# Fitting a minibinder to the helical face of an HPt domain protein

How can a small protein cover exposed hydrocarbon while accommodating the charges around it? That was the problem posed by an HPt domain-containing protein from Bdellovibrio sp. NC01, whose largely helical site mixed leucines, serines and aromatic rings with many carboxylates and a few basic groups.

Target sequence: MHDPELLVTVEDLLRLRELDGGEMELMKSVSDYFFKTIFQDFERIQKLNEQEKLFEAQEEAHRLRASCLSLGLRPLGELFGAIEKNFVLWDEHGRREHLVRIEFCLNQSTKELSKVLESLLG

Starting minibinder, 63 residues: MTEKERIIKEAVEKEVENNGDHDDMAIKIATLLELKRRGKDPNVESMELIDKLVREYYKARRR

The predicted pose of the binder on its target:
Amino acid sequence: MHDPELLVTVEDLLRLRELDGGEMELMKSVSDYFFKTIFQDFERIQKLNEQEKLFEAQEEAHRLRASCLSLGLRPLGELFGAIEKNFVLWDEHGRREHLVRIEFCLNQSTKELSKVLESLLG
Amino acid sequence: MTEKERIIKEAVEKEVENNGDHDDMAIKIATLLELKRRGKDPNVESMELIDKLVREYYKARRR
Repeated sequence: MHDPELLVTVEDLLRLRELDGGEMELMKSVSDYFFKTIFQDFERIQKLNEQEKLFEAQEEAHRLRASCLSLGLRPLGELFGAIEKNFVLWDEHGRREHLVRIEFCLNQSTKELSKVLESLLG
Repeated sequence: MTEKERIIKEAVEKEVENNGDHDDMAIKIATLLELKRRGKDPNVESMELIDKLVREYYKARRR
């Protein structure tokens, strides 16, 4: 039932190299920071949800969406965007179900991003 | 406060003030490029500070 979807849009990632005058420093800095923080940031959203601090969860999801999109992680970014749009409208079950979807997509997206970056950065 | 930290703080403040309609990541990227232009290493530690300052700046503006 799933359409195959690209987890990483390489063109978005290559825009960082273009902005950096063909160098890889910007791409490495943005990606290194993303890998360093994304699981902790997602865990923080999970804790905010458990505490029913939904506005704070939405604010964090806004930040994480932007981080994802800068690295070409469009499906993951859209899932965080859905938190931003919908968390206050969903009940607890719907929010937990969505966080499970994010967890799965996050694990797949980070694996794919690592492969793409290895080929680009060496 | 180090010179690198001062440059980051000034650049974030300028970028947020001039480009506040941009998403947070666009502002962070512009700040990293400014840091590089000034001869400072745009590394993961720089990104960590930039991210913290951008969050604090937008949080303060909402009050």

All structures and effects on binding described here were computed, and none was measured in a laboratory. Each variant was built on and compared with the template, meaning the best design up to that point. Residues belong to the binder unless marked as the target's.

## 1. L32I/V44L

L32 in helix 2 rested against target L26, and V44 in helix 3 against target D32 and Y33. For L32I/V44L, predicted binding was about steady, so the template stayed. I32 kept its partner and L44 also reached target K36, but lost polar contacts at N43 and R62 may have offset the added packing.

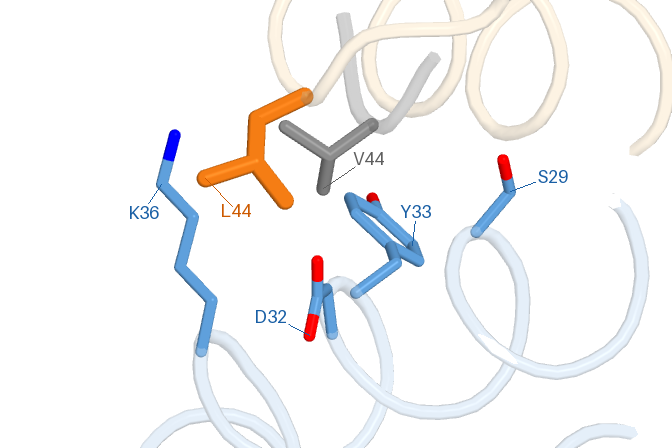
V44L near target S29, D32, Y33 and K36, with the old side chain gray, the new one orange and target residues blue. Each close-up shows one of several predicted models, with close polar atoms joined by dashes; the text counts only contacts that most of the models share.

## 2. K28A/L32F/L33A

Along helix 2, K28 lay near the like-charged target R63, L32 touched target L26, and L33 covered target L19 and L26. As a result of these substitutions, much predicted affinity was lost. F32 additionally met target S29, but neither alanine held a contact. Stripping two side chains while enlarging a third may have spoiled the fit.

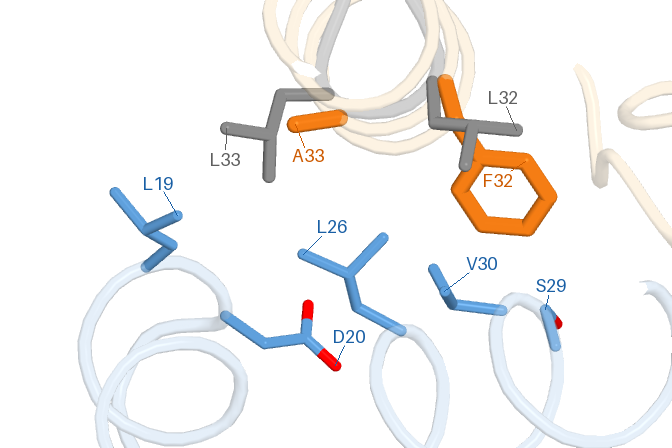
L32F and L33A beside target L19, D20, L26, S29 and V30.

## 3. I29V/R62Y

I29 in helix 2 touched target L26, while R62 in helix 3 formed a salt bridge with target E59. The computed binding outcome was a loss. V29 still reached target L26, but Y62 found no lasting partner. Either the missing charge pair or the smaller hydrophobic group could have been responsible.

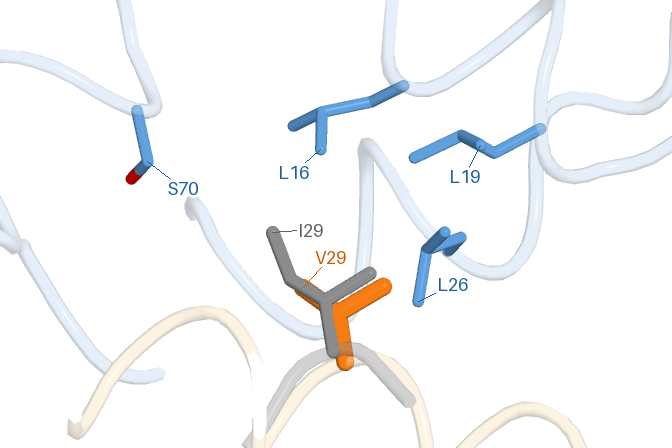
I29V among target L16, L19, L26 and S70.

## 4. L32M/D41P

L32 leaned on target L26, and loop residue D41 sat near another acid, target E25. The variant's predicted affinity came out behind. M32 extended to target V30 and P41 lay against target E25, but N43 lost its backbone hydrogen bond to target S29. Altered loop geometry perhaps outweighed any relief of repulsion.

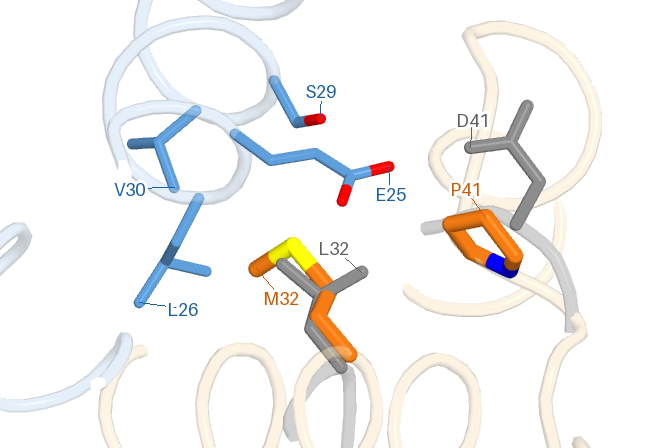
L32M and D41P with target E25, L26, S29 and V30.

## 5. G20P/L33S

G20 lay in a loop without a stable target contact, while L33 covered target L19 and L26. When G20P/L33S was introduced, the modelled complex was tighter, and this became the template. P20 made no contact, S33 only grazed the two leucines, and I29 shifted from target L26 to target L16. These contacts hardly explained the gain, though proline may have stiffened the loop.

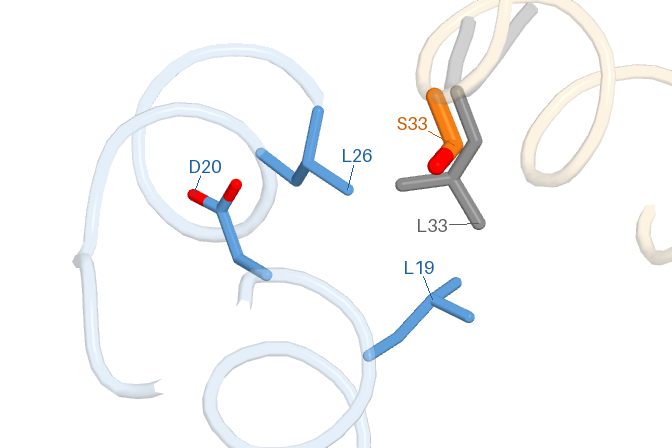
L33S facing target L19, D20 and L26.

## 6. H22A/E34H/V44A

Neither H22 in a loop nor E34 in helix 2 consistently touched the target, whereas V44 met target D32. In this variant, predicted recognition was poorer. A44 touched both target D32 and Y33, and the other two positions remained unengaged, so the contacts offered no clear cause.

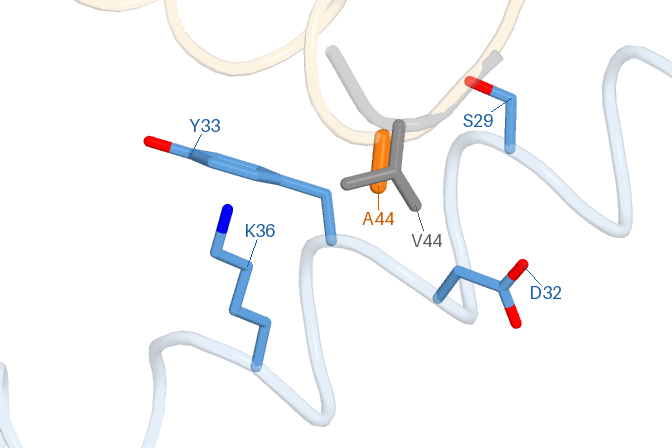
V44A beside target S29, D32, Y33 and K36.

## 7. V44A/R55Y

In helix 3, V44 touched target D32, and R55 held its positive charge near target R63. For V44A/R55Y, predicted binding was higher, and both substitutions entered the template.

Y55 lay against target E59 and R63 and hydrogen-bonded to target E60, including its backbone. A44 added target Y33, D24 engaged target H62, and M25 traded target S67 for target L69. Tyrosine plausibly replaced repulsion with a neutral ring able both to pack and to hydrogen-bond, although its effect was not isolated.

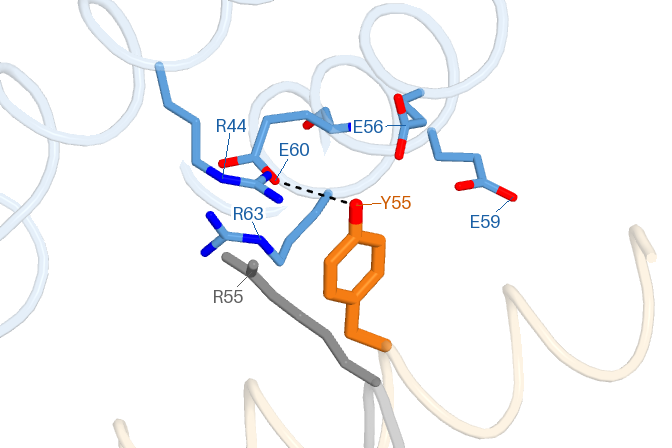
R55Y near target R44, E56, E59, E60 and R63, with the old binder laid onto the new pose.

## 8. P42L/Y55R

Loop residue P42 nestled against target E25 and L26, and Y55 engaged target E59, E60 and R63. With P42L/Y55R, a great deal of predicted affinity was lost. L42 gave up target L26 while gaining a backbone hydrogen bond to target S29. R55 lost the tyrosine's hydrogen bonds and approached target R44 and R63. Poorer packing and renewed repulsion could both have contributed.

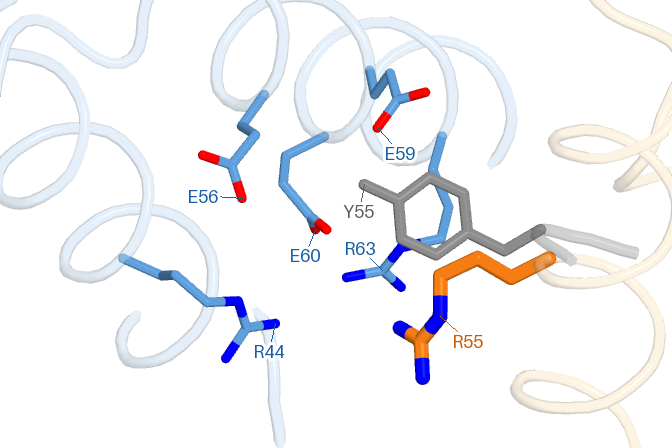
Y55R among target R44, E56, E59, E60 and R63.

## 9. L32Q/D41H/R62N

L32 touched target L26, D41 faced the like-charged target E25, and R62 contacted target F55, Q58 and E59. The predicted binding outcome was a gain, making this the template.

Q32 kept its packing and added a hydrogen bond to target S29, while H41 hydrogen-bonded to target E25. N62 only brushed target F55 and E59. Better polar pairing at positions 32 and 41 probably outweighed the contacts surrendered at 62.

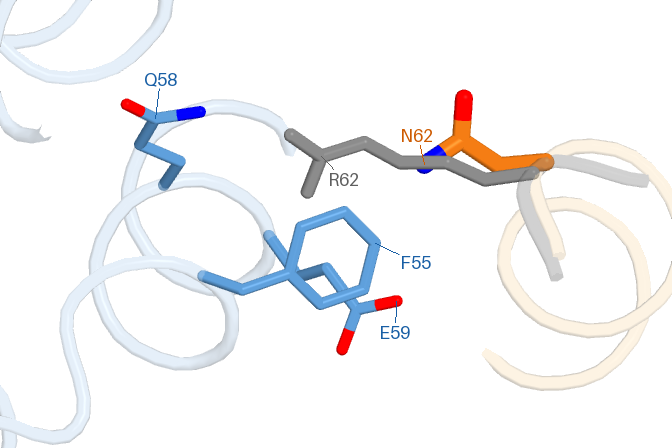
R62N near target F55, Q58 and E59.

## 10. M25Q/P42L

M25 in helix 2 lay across target A66, L69 and S70, and P42 touched target E25 and L26. Computed affinity came out far behind the template's. The binder adopted a different pose, with Q25 keeping only target L69 and L42 only target L26. Disturbing two separate packing points may have unseated it.

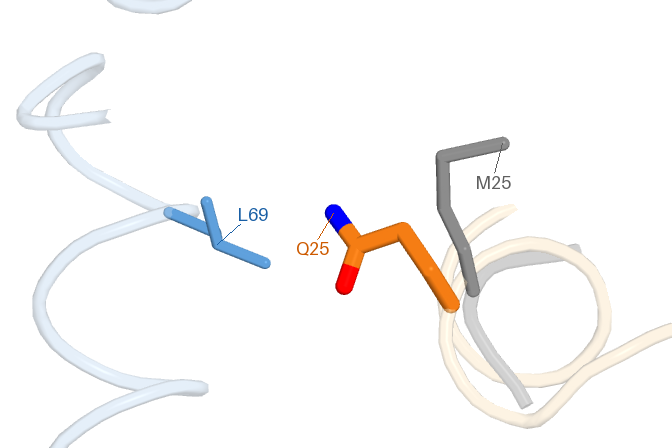
M25Q beside target L69, with the old binder superimposed on the new pose.

## 11. Q32I/E48P/K59R

Q32 contacted target L26 and S29. In helix 3, E48 touched target Y33 and paired with target K36, while K59 rested on target E59. When all three were replaced, the complex was predicted to be far weaker. No reliable pose emerged from which to read contacts. Proline, lacking a backbone NH, may have disrupted helix 3, and isoleucine's side chain could not hydrogen-bond as glutamine's had.

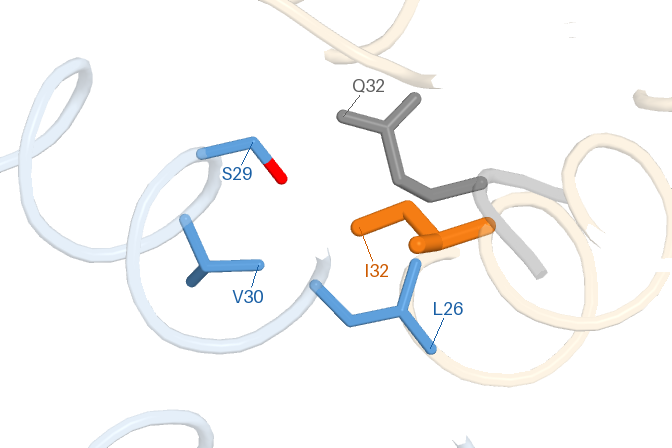
Q32I near target L26, S29 and V30, with the variant laid onto the template's pose.

## 12. M25Q/H41K

M25 covered target A66, L69 and S70, and H41 hydrogen-bonded to target E25. In this variant, predicted recognition was essentially intact, and the template was retained. Q25 kept target A66 and L69, while K41 formed a salt bridge with target E25. Both substitutions may have been neutral here, or their effects may have cancelled.

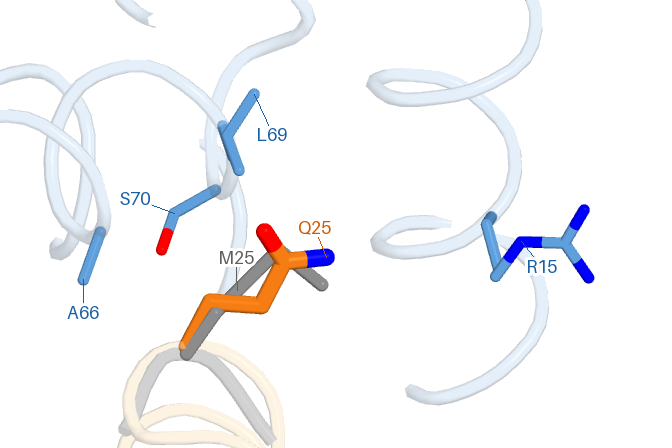
M25Q with target R15, A66, L69 and S70.

## 13. M25Q/K40V

M25 sat on target A66, L69 and S70, whereas loop residue K40 had no regular target partner. For M25Q/K40V, predicted binding was much lower. Q25 hydrogen-bonded to target S67 and S70 but left target L69, and V40 made no contact. D24 lost target H62, and K28 lost its hydrogen bond to target S67 and neared target R63. Glutamine may have displaced useful interactions, though K40V could also have mattered.

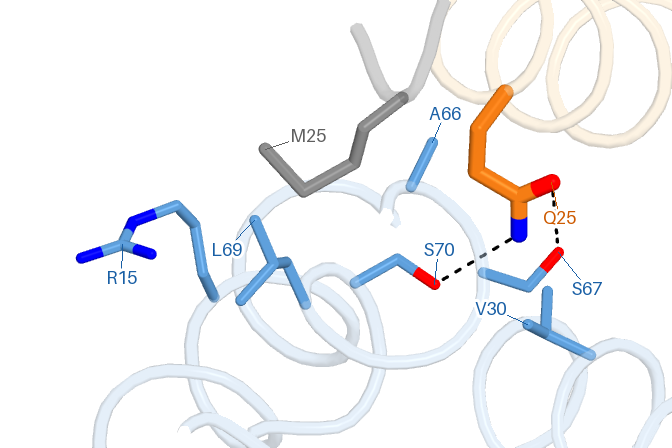
M25Q among target R15, V30, A66, S67, L69 and S70.

## 14. P42L/E45D

P42 touched target E25 and L26, while E45 in helix 3 had no persistent contact. As a result of P42L/E45D, expected affinity fell sharply. The binder could not be placed with confidence. Proline may have been shaping the loop, and aspartate generally supports helices less well than glutamate.

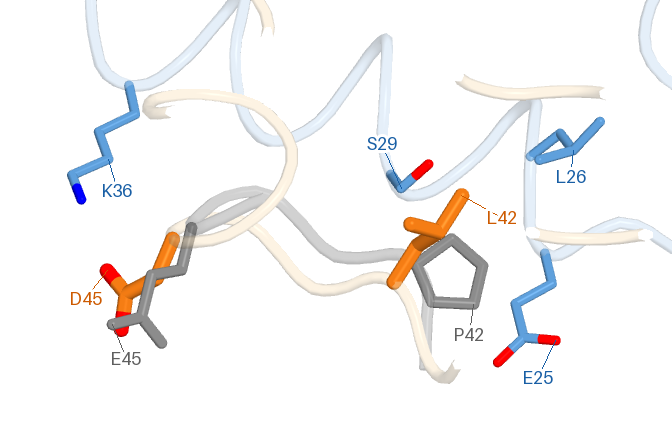
P42L and E45D near target E25, L26, S29 and K36, overlaid on the template's pose.

## 15. K9D/Y55R

K9 in helix 1 had no target partner, and Y55 engaged target E59, E60 and R63. The modelled binding outcome was a large loss. R55 touched only the like-charged target R63, while D24 lost target H62 and M25 lost target L69. Because D9 also made no contact, Y55R was the likelier cause.

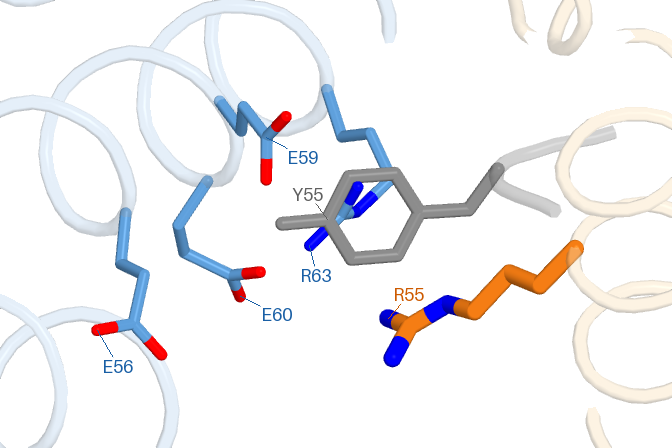
Y55R beside target E56, E59, E60 and R63.

## 16. S33L/M47A/Y55R

S33 skimmed target L19 and L26, M47 in helix 3 covered target V30 and Y33, and Y55 held target E59, E60 and R63. Predicted affinity came out far behind. L33 restored packing against both leucines, but A47 lost target V30, and R55 kept only target R63. The recovered packing apparently could not compensate.

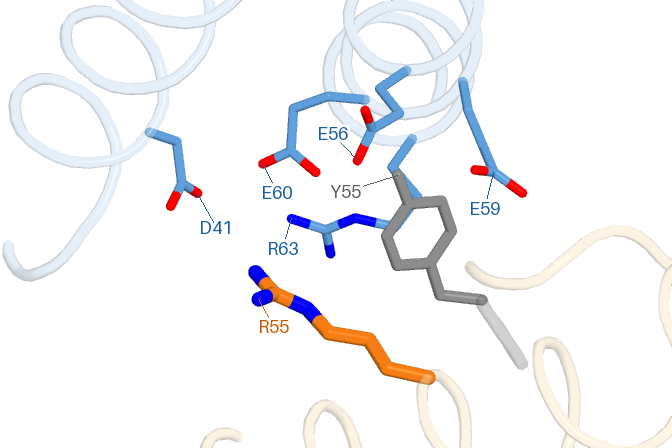
Y55R with target D41, E56, E59, E60 and R63.

## 17. M47A/Y55R

M47 spanned target V30 and Y33, and Y55 met target E59, E60 and R63. When M47A/Y55R was introduced, the predicted complex was much weaker. Its pose was too uncertain to interpret, but removing two packing groups plausibly left helix 3 poorly anchored.

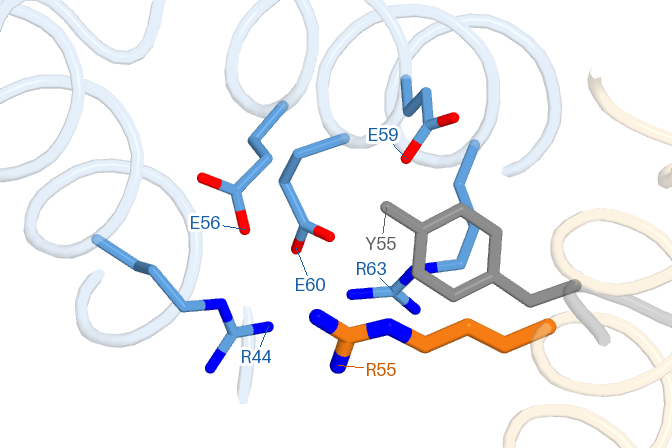
Y55R near target R44, E56, E59, E60 and R63.

## 18. P42I/N62R

P42 rested on target E25 and L26, while N62 scarcely reached target F55 and E59. In this variant, computed recognition was far poorer, with no dependable pose. Earlier templates had tolerated R62, so suspicion fell mainly on replacing the loop proline.

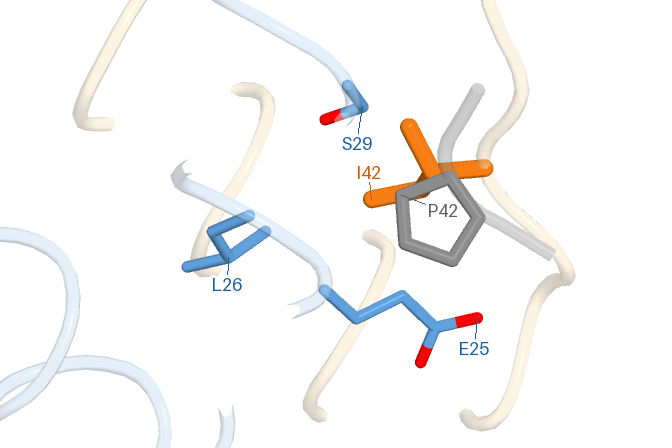
P42I beside target E25, L26 and S29, overlaid on the template's pose.

## What the predictions favored

Variant 9 was the best design overall, with far better predicted binding than the start. It carried G20P/L32Q/L33S/D41H/V44A/R55Y/R62N.

Final sequence: MTEKERIIKEAVEKEVENNPDHDDMAIKIATQSELKRRGKHPNAESMELIDKLVYEYYKARNR

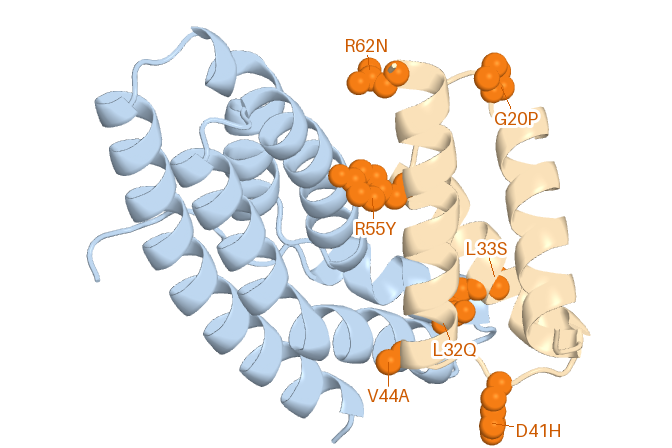
The final complex, with the target pale blue, the binder pale orange and side chains that differ from the start as orange spheres.

The predictions favored hydrophobic packing bordered by matched polar groups. M25 covered target A66, L69 and S70, I29 met target L16 and V30, and M47 lay against target V30 and Y33. Around them, binder K36 paired with target D20, E23 and E25, while the acids E48 and D51 paired with target K36 and R63, respectively. Hydrogen bonds joined D24 to target H62, K28 to target S67, Q32 to target S29 and H41 to target E25. Small side chains sufficed at positions 33 and 44.

The most consistent preferences were a neutral, hydrogen-bonding tyrosine at 55 and a loop proline at 42, since every variant giving up either had much weaker predicted binding. The predictions argued against arginine at 55, leucine or isoleucine at 42 and, more tentatively, proline within helix 3. Glutamine at 25 was risky, tolerated only alongside H41K. Because substitutions always came in groups, each of these preferences remained an inference.